A binder for the DUF6894 domain-containing protein from Sphingomonas must deal with a chemically mixed site. Aromatic and aliphatic side chains on the target's strands lie close to acidic loop residues and to a helical face bearing threonines. Covering the nonpolar surface releases water, but each polar group covered along with it needs a new partner. Here the binder is a nanobody, and all structures and binding outcomes come from computation, with none measured.

Target sequence: MARYFFHLNQCGSVTADLEGLDLPDLSAGRETAITAARDVMCGELLNGALCLGCHIDIADAKGHVLLTVRFIDAVHVTGL

Starting nanobody: EVQLVESGGGVVQPGGSLRLSCAASGSIRGALLLAWYRQAPGKQRELVALITSGGTASSADSVKGRFTISRVNAKDTVYLQMNSLRPEDTALYYCYMRRYSASGLLAYWGQGTLVTVSS

The two are predicted to dock like this:
Amino acid sequence: MARYFFHLNQCGSVTADLEGLDLPDLSAGRETAITAARDVMCGELLNGALCLGCHIDIADAKGHVLLTVRFIDAVHVTGL
Amino acid sequence: EVQLVESGGGVVQPGGSLRLSCAASGSIRGALLLAWYRQAPGKQRELVALITSGGTASSADSVKGRFTISRVNAKDTVYLQMNSLRPEDTALYYCYMRRYSASGLLAYWGQGTLVTVSS
Repeated sequence: MARYFFHLNQCGSVTADLEGLDLPDLSAGRETAITAARDVMCGELLNGALCLGCHIDIADAKGHVLLTVRFIDAVHVTGL
Repeated sequence: EVQLVESGGGVVQPGGSLRLSCAASGSIRGALLLAWYRQAPGKQRELVALITSGGTASSADSVKGRFTISRVNAKDTVYLQMNSLRPEDTALYYCYMRRYSASGLLAYWGQGTLVTVSS
């Protein structure tokens, strides 16, 4: 178990996770960030926008970014 | 604005079971975190169980193997199955959600449902 912090970056605008959450490992953190990114993208799409360059940074308590989940990596895009 | 309403609390004998429900007034599907907390008289509020948007579920050591959190996204409802209840489990149980929104990363709390374990 470790505490992970999920910071959302939308074109340079950061929504910080100040509380964090305890997870068994970073793999659980990655799956959490993927699903949260999809939720954010759903909200963007309802307003006619989609930022595939946005991301969620998974950090430790010292602020060290352990993994970055890009929105483009959370979805499979076809038909372009 | 999402509201969380807990139900299912009550009085039960030691060794008994209860299932708590938390109904959300909005979607829970993408919430970063859904959890149950409890607060016993004279004690601080403590985490009981959590489930993430990714489907990872865990329980505090004090309730591990006895309490199971689950979610049904289609009903926007979170559950806590409580088995093998002990007097030490007596507390006010709160539903908790943390979710990204236009206003930031927001925390939502229910009003709580009382669980009393006594003979």

Numbering runs sequentially along each chain and follows no antibody scheme. At the outset, the nanobody's CDR1 lies against the target's Phe6 and Leu21, CDR2 meets the helix around target Thr32, and CDR3 reaches both acidic and nonpolar groups. Each step mutates the baseline, the best nanobody so far.

For Leu33→Asp in CDR1, the model expects binding to rise. The aspartate rests against target Leu21, as the leucine did, and the binder's Leu50 now joins it there. In CDR3, Arg98 loses its salt bridge to target Glu19 and Tyr100 its contact with target Ala36. The shorter side chain may let CDR2 settle closer, though the contacts do not fully explain the gain. This variant becomes the baseline.

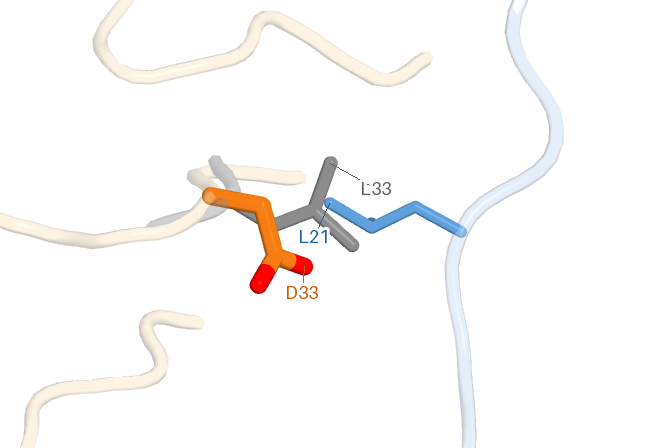
Leu33→Asp beside target Leu21, with the old side chain in gray, the new one in orange and target residues in blue. In every panel, a dashed line is a polar contact in that particular model; the description keeps to bonds found in a majority of the models.

Our model suggests that Arg98→Phe with Leu105→Tyr, both in CDR3, severely hinders recognition of the target. In the baseline, Arg98 forms a salt bridge with target Asp17 and lies against Glu19, while the binder's Leu105 also touches Asp17. The variant has no reliable placement. Phenylalanine cannot balance a carboxylate's charge, although the bulkier tyrosine may share the blame.

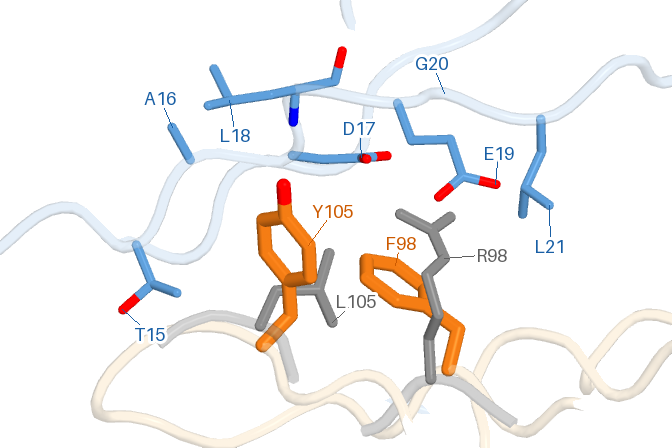
Arg98→Phe and Leu105→Tyr, overlaid on the baseline pose near target Asp17 and Glu19.

The model says that Leu50→Ile in CDR2, together with Arg98→Ser, greatly weakens the interface, leaving no dependable pose. Isoleucine branches nearer the backbone and may fit target Leu21 less well than leucine does. Serine has neither the reach nor the charge to replace arginine at target Asp17. The two effects cannot be separated.

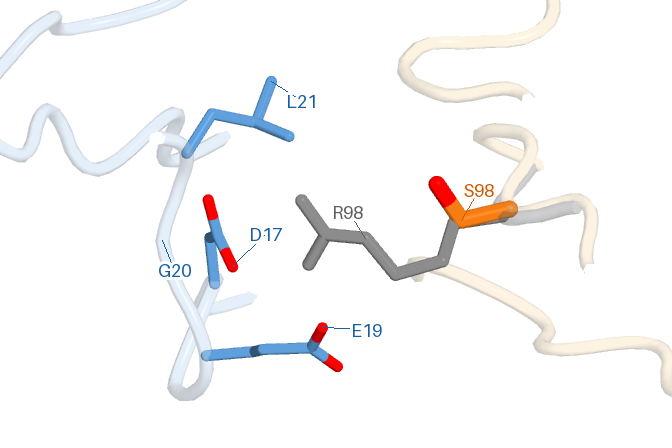
Arg98→Ser, overlaid on the baseline pose near target Asp17 and Glu19.

Gly30→Asn in CDR1 sharply lowers predicted affinity. The glycine only grazes target Asp39, whereas the asparagine brushes target Thr15 and Ala16 in a different binding pose. Glycine takes little room and permits unusual backbone angles, and either property may help the original arrangement.

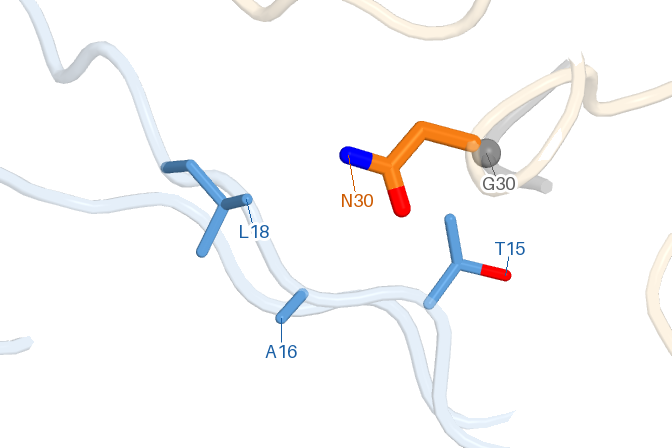
Gly30→Asn near target Thr15 and Ala16, with the baseline binder overlaid on the variant's pose.

For Arg98→Glu, the model expects binding to fall steeply, and it finds no convincing complex. This mutation stands alone, so the loss belongs to position 98. A negative charge replaces a positive one beside target Asp17 and Glu19, presumably turning attraction into repulsion.

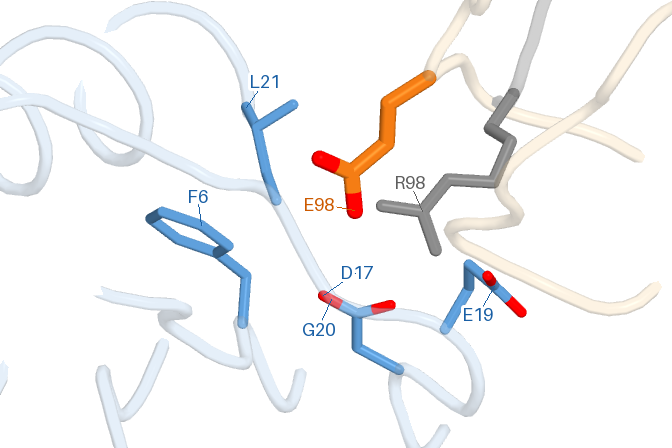
Arg98→Glu with target Asp17, Glu19 and their neighbors.

Our model suggests that Arg98→Val also badly impairs recognition, again without a settled pose. Valine is neutral, so repulsion cannot be the whole story at this position. The likelier common cause is loss of the arginine itself, whose long chain lies along target Glu19 while its charged tip pairs with Asp17.

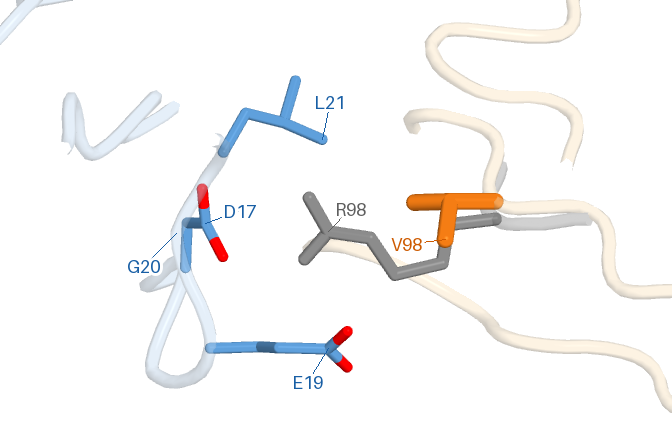
Arg98→Val, overlaid on the baseline pose near target Asp17 and Glu19.

According to the model, Gly30→Lys with Arg98→Asn leaves the interface far weaker and the binder's position uncertain. Lysine might in principle pair with target Asp39, which the glycine skims, but it does not rescue this variant. Asparagine can donate hydrogen bonds, yet it is too short and lacks the charge to reproduce the salt bridge to target Asp17.

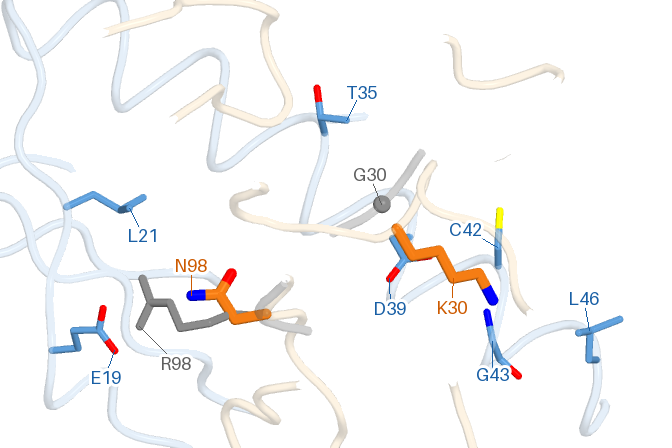
Gly30→Lys and Arg98→Asn, overlaid on the baseline pose with target Asp39 and Glu19.

Combining Gly30→Tyr with Tyr96→Met in CDR3 weakens predicted affinity. Tyr30 lies against target Asp39, Cys42 and Gly43 and hydrogen-bonds to the Gly43 backbone, while the binder's Leu32 regains contact with target Leu21. Methionine, however, lacks the hydroxyl that Tyr96 offers target Glu19, and makes no lasting contact. That loss, or strain from replacing glycine, may outweigh the added surface.

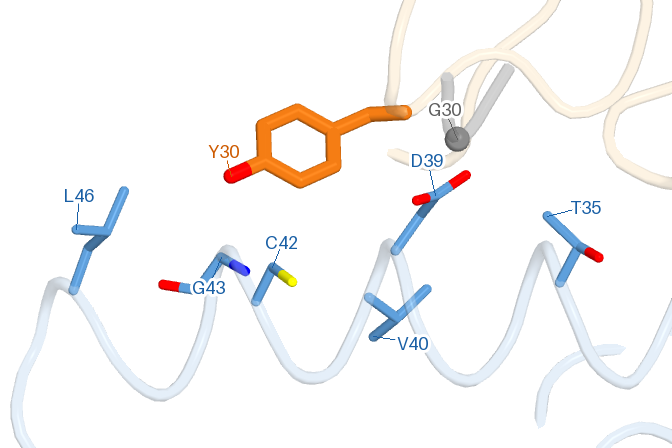
Gly30→Tyr beside target Asp39, Cys42 and Gly43.

For Leu32→Gly in CDR1 with Leu50→Gly in CDR2, the model expects a large drop in binding and cannot place the nanobody with confidence. These leucines cover target Phe6 and Leu21, respectively. Removing both side chains probably leaves that nonpolar patch unfilled and loosens the loops, though neither leucine is tested alone.

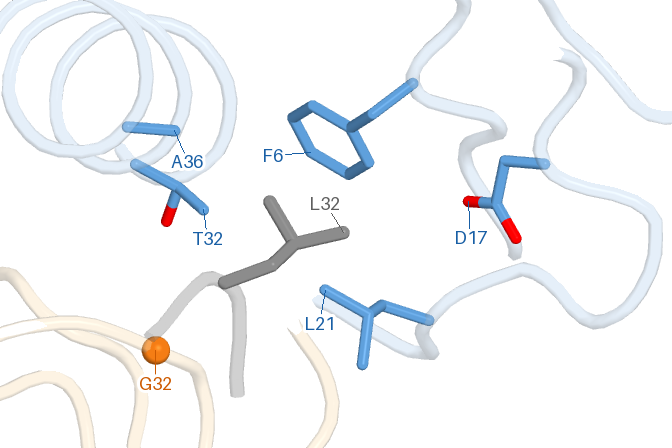
Leu32→Gly, overlaid on the baseline pose near target Phe6 and Leu21.

Our model suggests that Ser53→Ala with Ser58→Asn, both in CDR2, enhances recognition. Ser53 hydrogen-bonds to the backbone of target Thr32 and touches Thr35; alanine gives up the bond and nestles against both threonines. Asn58 lightly touches target Met1, as the serine did, and also Asp22. A methyl group may suit this helical face because it sheds water more cheaply than a hydroxyl, but either mutation could supply the gain. Both enter the baseline.

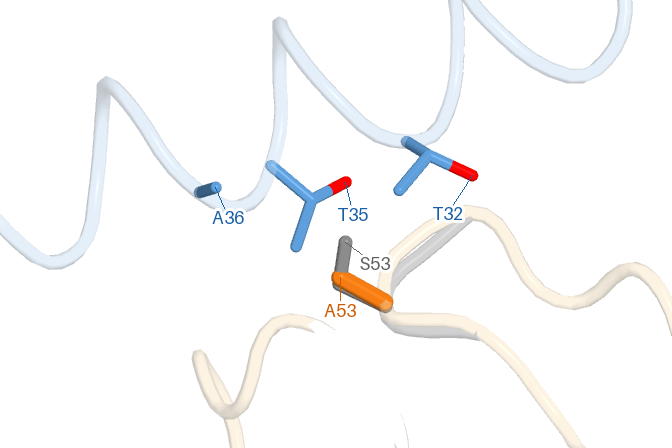
Ser53→Ala against target Thr32, Thr35 and Ala36.

The model says that Asp33→Asn with Gly54→Ala in CDR2 weakens the interface. Asn33 keeps the contact with target Leu21 and removes a negative charge near target Glu19, which regains its salt bridge with the binder's Arg98. Ala54 presses on target Glu31, where glycine only skimmed the helix. Meanwhile, the binder's Thr52 loses its hydrogen bond to target Thr32, and its Thr56 leaves target Leu23. The added methyl may displace CDR2 enough to cancel any electrostatic benefit.

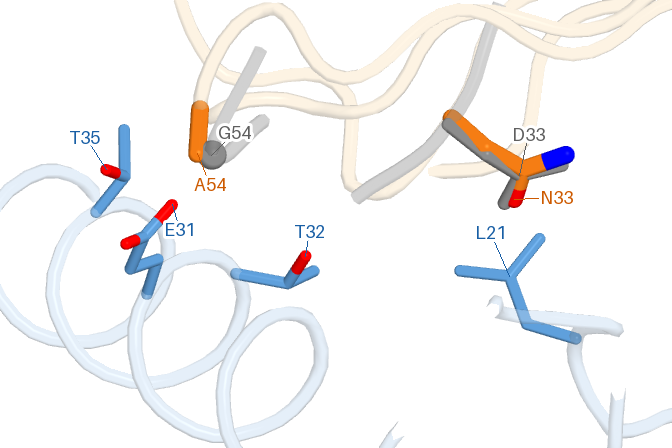
Asp33→Asn and Gly54→Ala with target Leu21, Glu31 and Thr32.

Gly30→Ala with Ala57→Thr in CDR2 reduces predicted affinity. Ala30 still grazes target Asp39 but no longer Ala36, and position 57 makes no persistent contact in either form. Elsewhere, the binder's Leu32 picks up target Leu21 and its Asp33 is no longer close to target Glu19. These contacts do not explain the decline, though it fits a preference for glycine at 30.

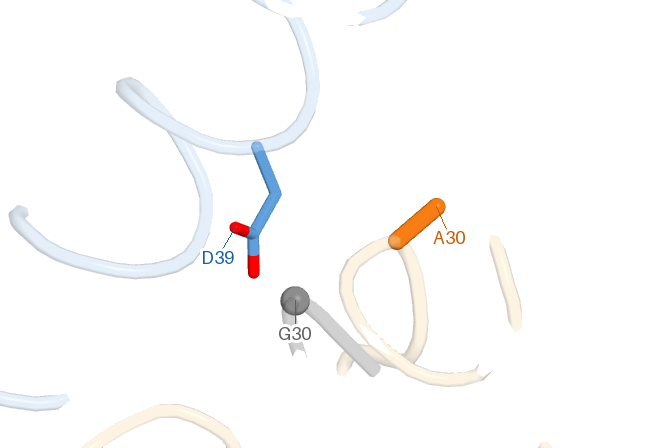
Gly30→Ala beside target Asp39.

For Asp33→Leu with Gly54→Ser, the model expects binding to fall a long way. The restored leucine, unlike the aspartate, has no stable contact with the target. Ser54 meets target Glu31 and hydrogen-bonds to Thr32, while the binder's Leu32 gains target Leu21 and its Arg98 again bridges to target Glu19. Undoing the first step plausibly costs something, and any side chain at 54 may crowd the helix despite making new contacts.

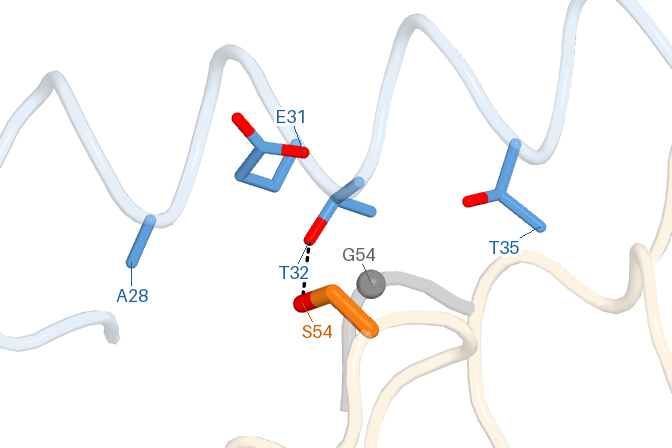
Gly54→Ser beside target Glu31, Thr32 and Thr35.

Our model suggests that Gly30→Gln with Asn58→Leu strongly hinders recognition. The nanobody adopts another pose, in which position 30 trades target Ala36 and Asp39 for glancing contacts with Thr15, Ala16 and Leu18. Position 58 moves from target Met1 and Asp22 to the edge of Asn47. The resemblance to Gly30→Asn points toward position 30, without clearing the leucine.

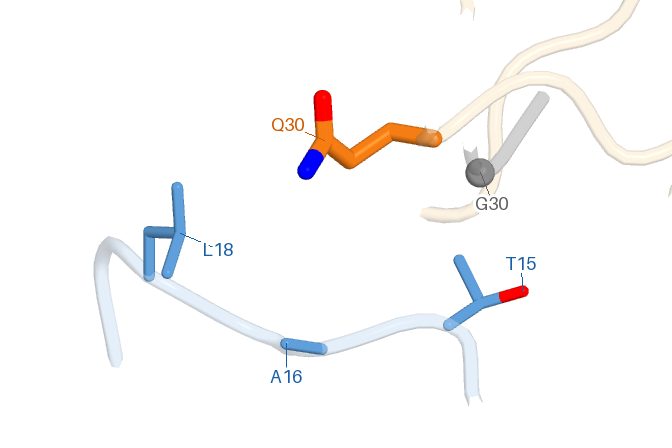
Gly30→Gln near target Thr15, Ala16 and Leu18, with the baseline binder overlaid on the variant's pose.

The model says that Thr52→Val with Asn58→Met, both in CDR2, leaves the interface about as strong as before. Valine keeps threonine's shape and its contact with target Thr32, exchanging the hydrogen bond for contact with Leu23. Met58 lies against target Met1, Leu23 and Pro24, while the binder's Thr56 lets go of Leu23. Nonpolar gains may simply offset these losses, and the baseline stays unchanged.

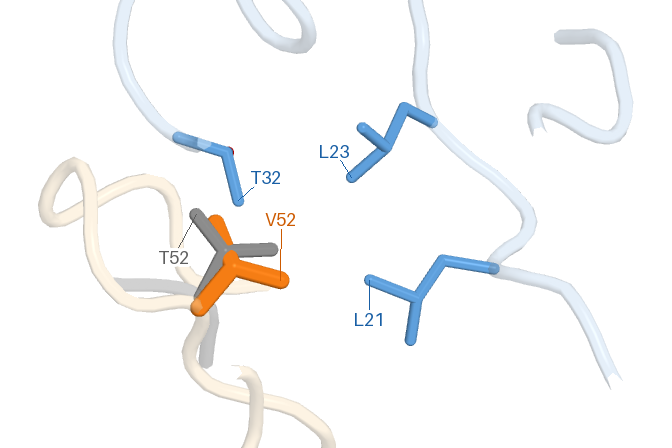
Thr52→Val among target Leu21, Leu23 and Thr32.

Tyr100→Asp in CDR3 drastically lowers predicted affinity, and no credible pose remains. The tyrosine fits among target Leu8, Thr15, Ala36 and Val40 and hydrogen-bonds to the backbone of Phe6. Aspartate is probably too short to do either job, and burying its charge in such nonpolar surroundings would be costly.

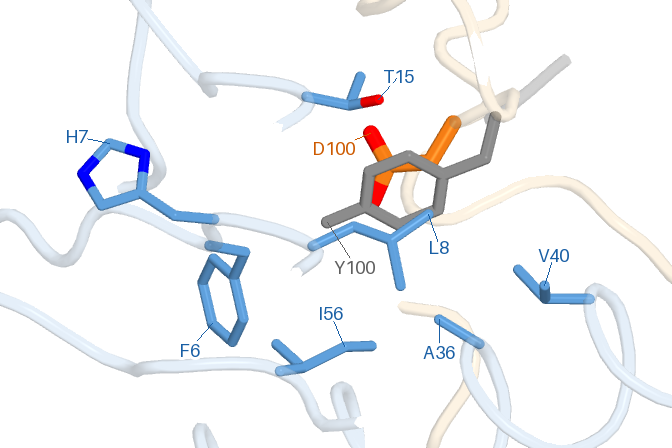
Tyr100→Asp, overlaid on the baseline pose among target Phe6, Leu8, Thr15, Ala36 and Val40.

For Arg99→Ala in CDR3, the model expects binding to hold. The salt bridge to target Asp39 disappears and alanine makes no replacement contact. Unlike the one at neighboring Arg98, this ion pair appears dispensable, perhaps because water solvates its partners about as well as they satisfy each other. With no clear gain, the baseline keeps Arg99.

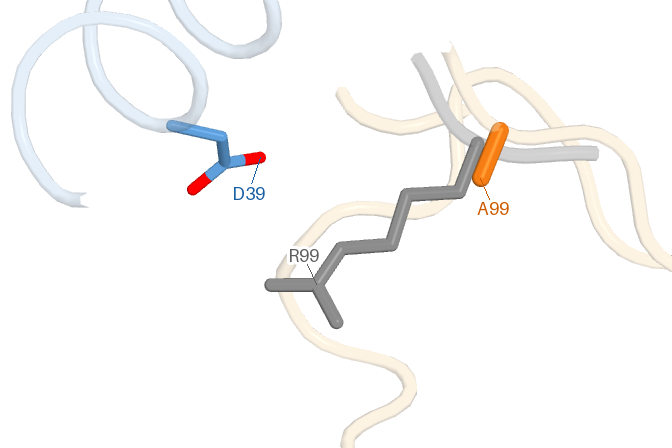
Arg99→Ala beside target Asp39.

Our model suggests that Ala53→Val with Gly104→Lys in CDR3 hinders recognition. Valine adds target Glu31 to the threonines that alanine touches, but the binder's Thr52 loses target Thr32 altogether and its Thr56 loses target Leu23. Lys104, like the glycine, only skims target Thr15. A new hydrogen bond from the binder's Ser103 backbone to Thr15 and the return of the Arg98 bridge to target Glu19 do not compensate. The branched valine may wedge CDR2 off the helix, though the lysine could contribute.

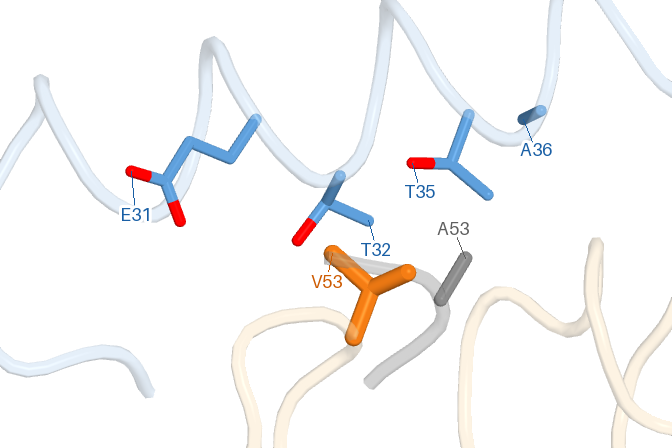
Ala53→Val against target Glu31, Thr32 and Thr35.

The model says that Ile28→Leu in CDR1 with Thr52→Ser strengthens the interface. The binder's position 28 has no regular target contact before or after. Ser52 keeps both the hydrogen bond and the close fit to target Thr32, and the binder's Asp33 no longer sits near the like charge of target Glu19. That separation also occurs in variants that gain nothing, so the cause is uncertain; a slimmer residue at 52 or a subtly reshaped CDR1 may help. Both mutations are kept.

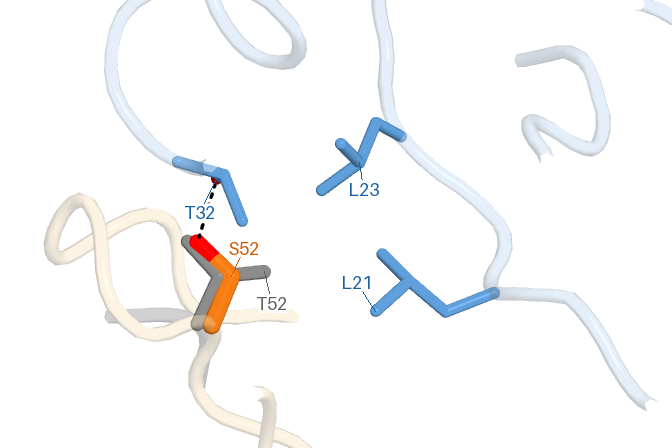
Thr52→Ser among target Leu21, Leu23 and Thr32.

The best design overall thus carries Ile28→Leu, Leu33→Asp, Thr52→Ser, Ser53→Ala and Ser58→Asn. It is predicted to bind far better than the starting nanobody, with a confidently modelled interface.

Final nanobody: EVQLVESGGGVVQPGGSLRLSCAASGSLRGALDLAWYRQAPGKQRELVALISAGGTANSADSVKGRFTISRVNAKDTVYLQMNSLRPEDTALYYCYMRRYSASGLLAYWGQGTLVTVSS

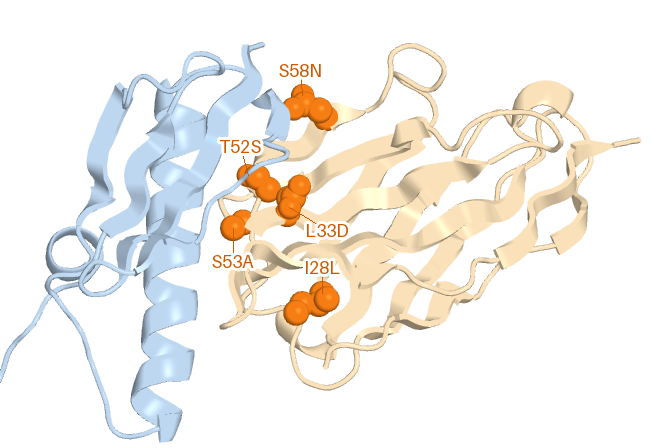
The whole final complex, with the target in pale blue, the binder in pale orange and side chains that differ from the start as orange spheres.

The predictions favor a binder anchored by CDR3. Arg98 supplies a long, positive side chain for target Asp17 and Glu19, and Tyr100 supplies a ring that lies against target Leu8 and Thr15 while hydrogen-bonding to the Phe6 backbone. The binder's Tyr96 offers a hydroxyl to target Glu19, whereas its Arg99 is optional. Over target Phe6 and Leu21, the favored arrangement is leucine at binder positions 32 and 50, with the shorter aspartate at 33.

Along the target's helix, the predictions favor small residues: glycine at binder position 30, whose backbone hydrogen-bonds to target Asp39 in the final design, then serine at 52, alanine at 53 and glycine at 54. Much of this evidence comes from paired mutations. The changes to avoid are replacing Arg98, putting a short acidic group in place of Tyr100, stripping away the paired leucines, and adding bulk against the helix, even where that bulk creates new contacts.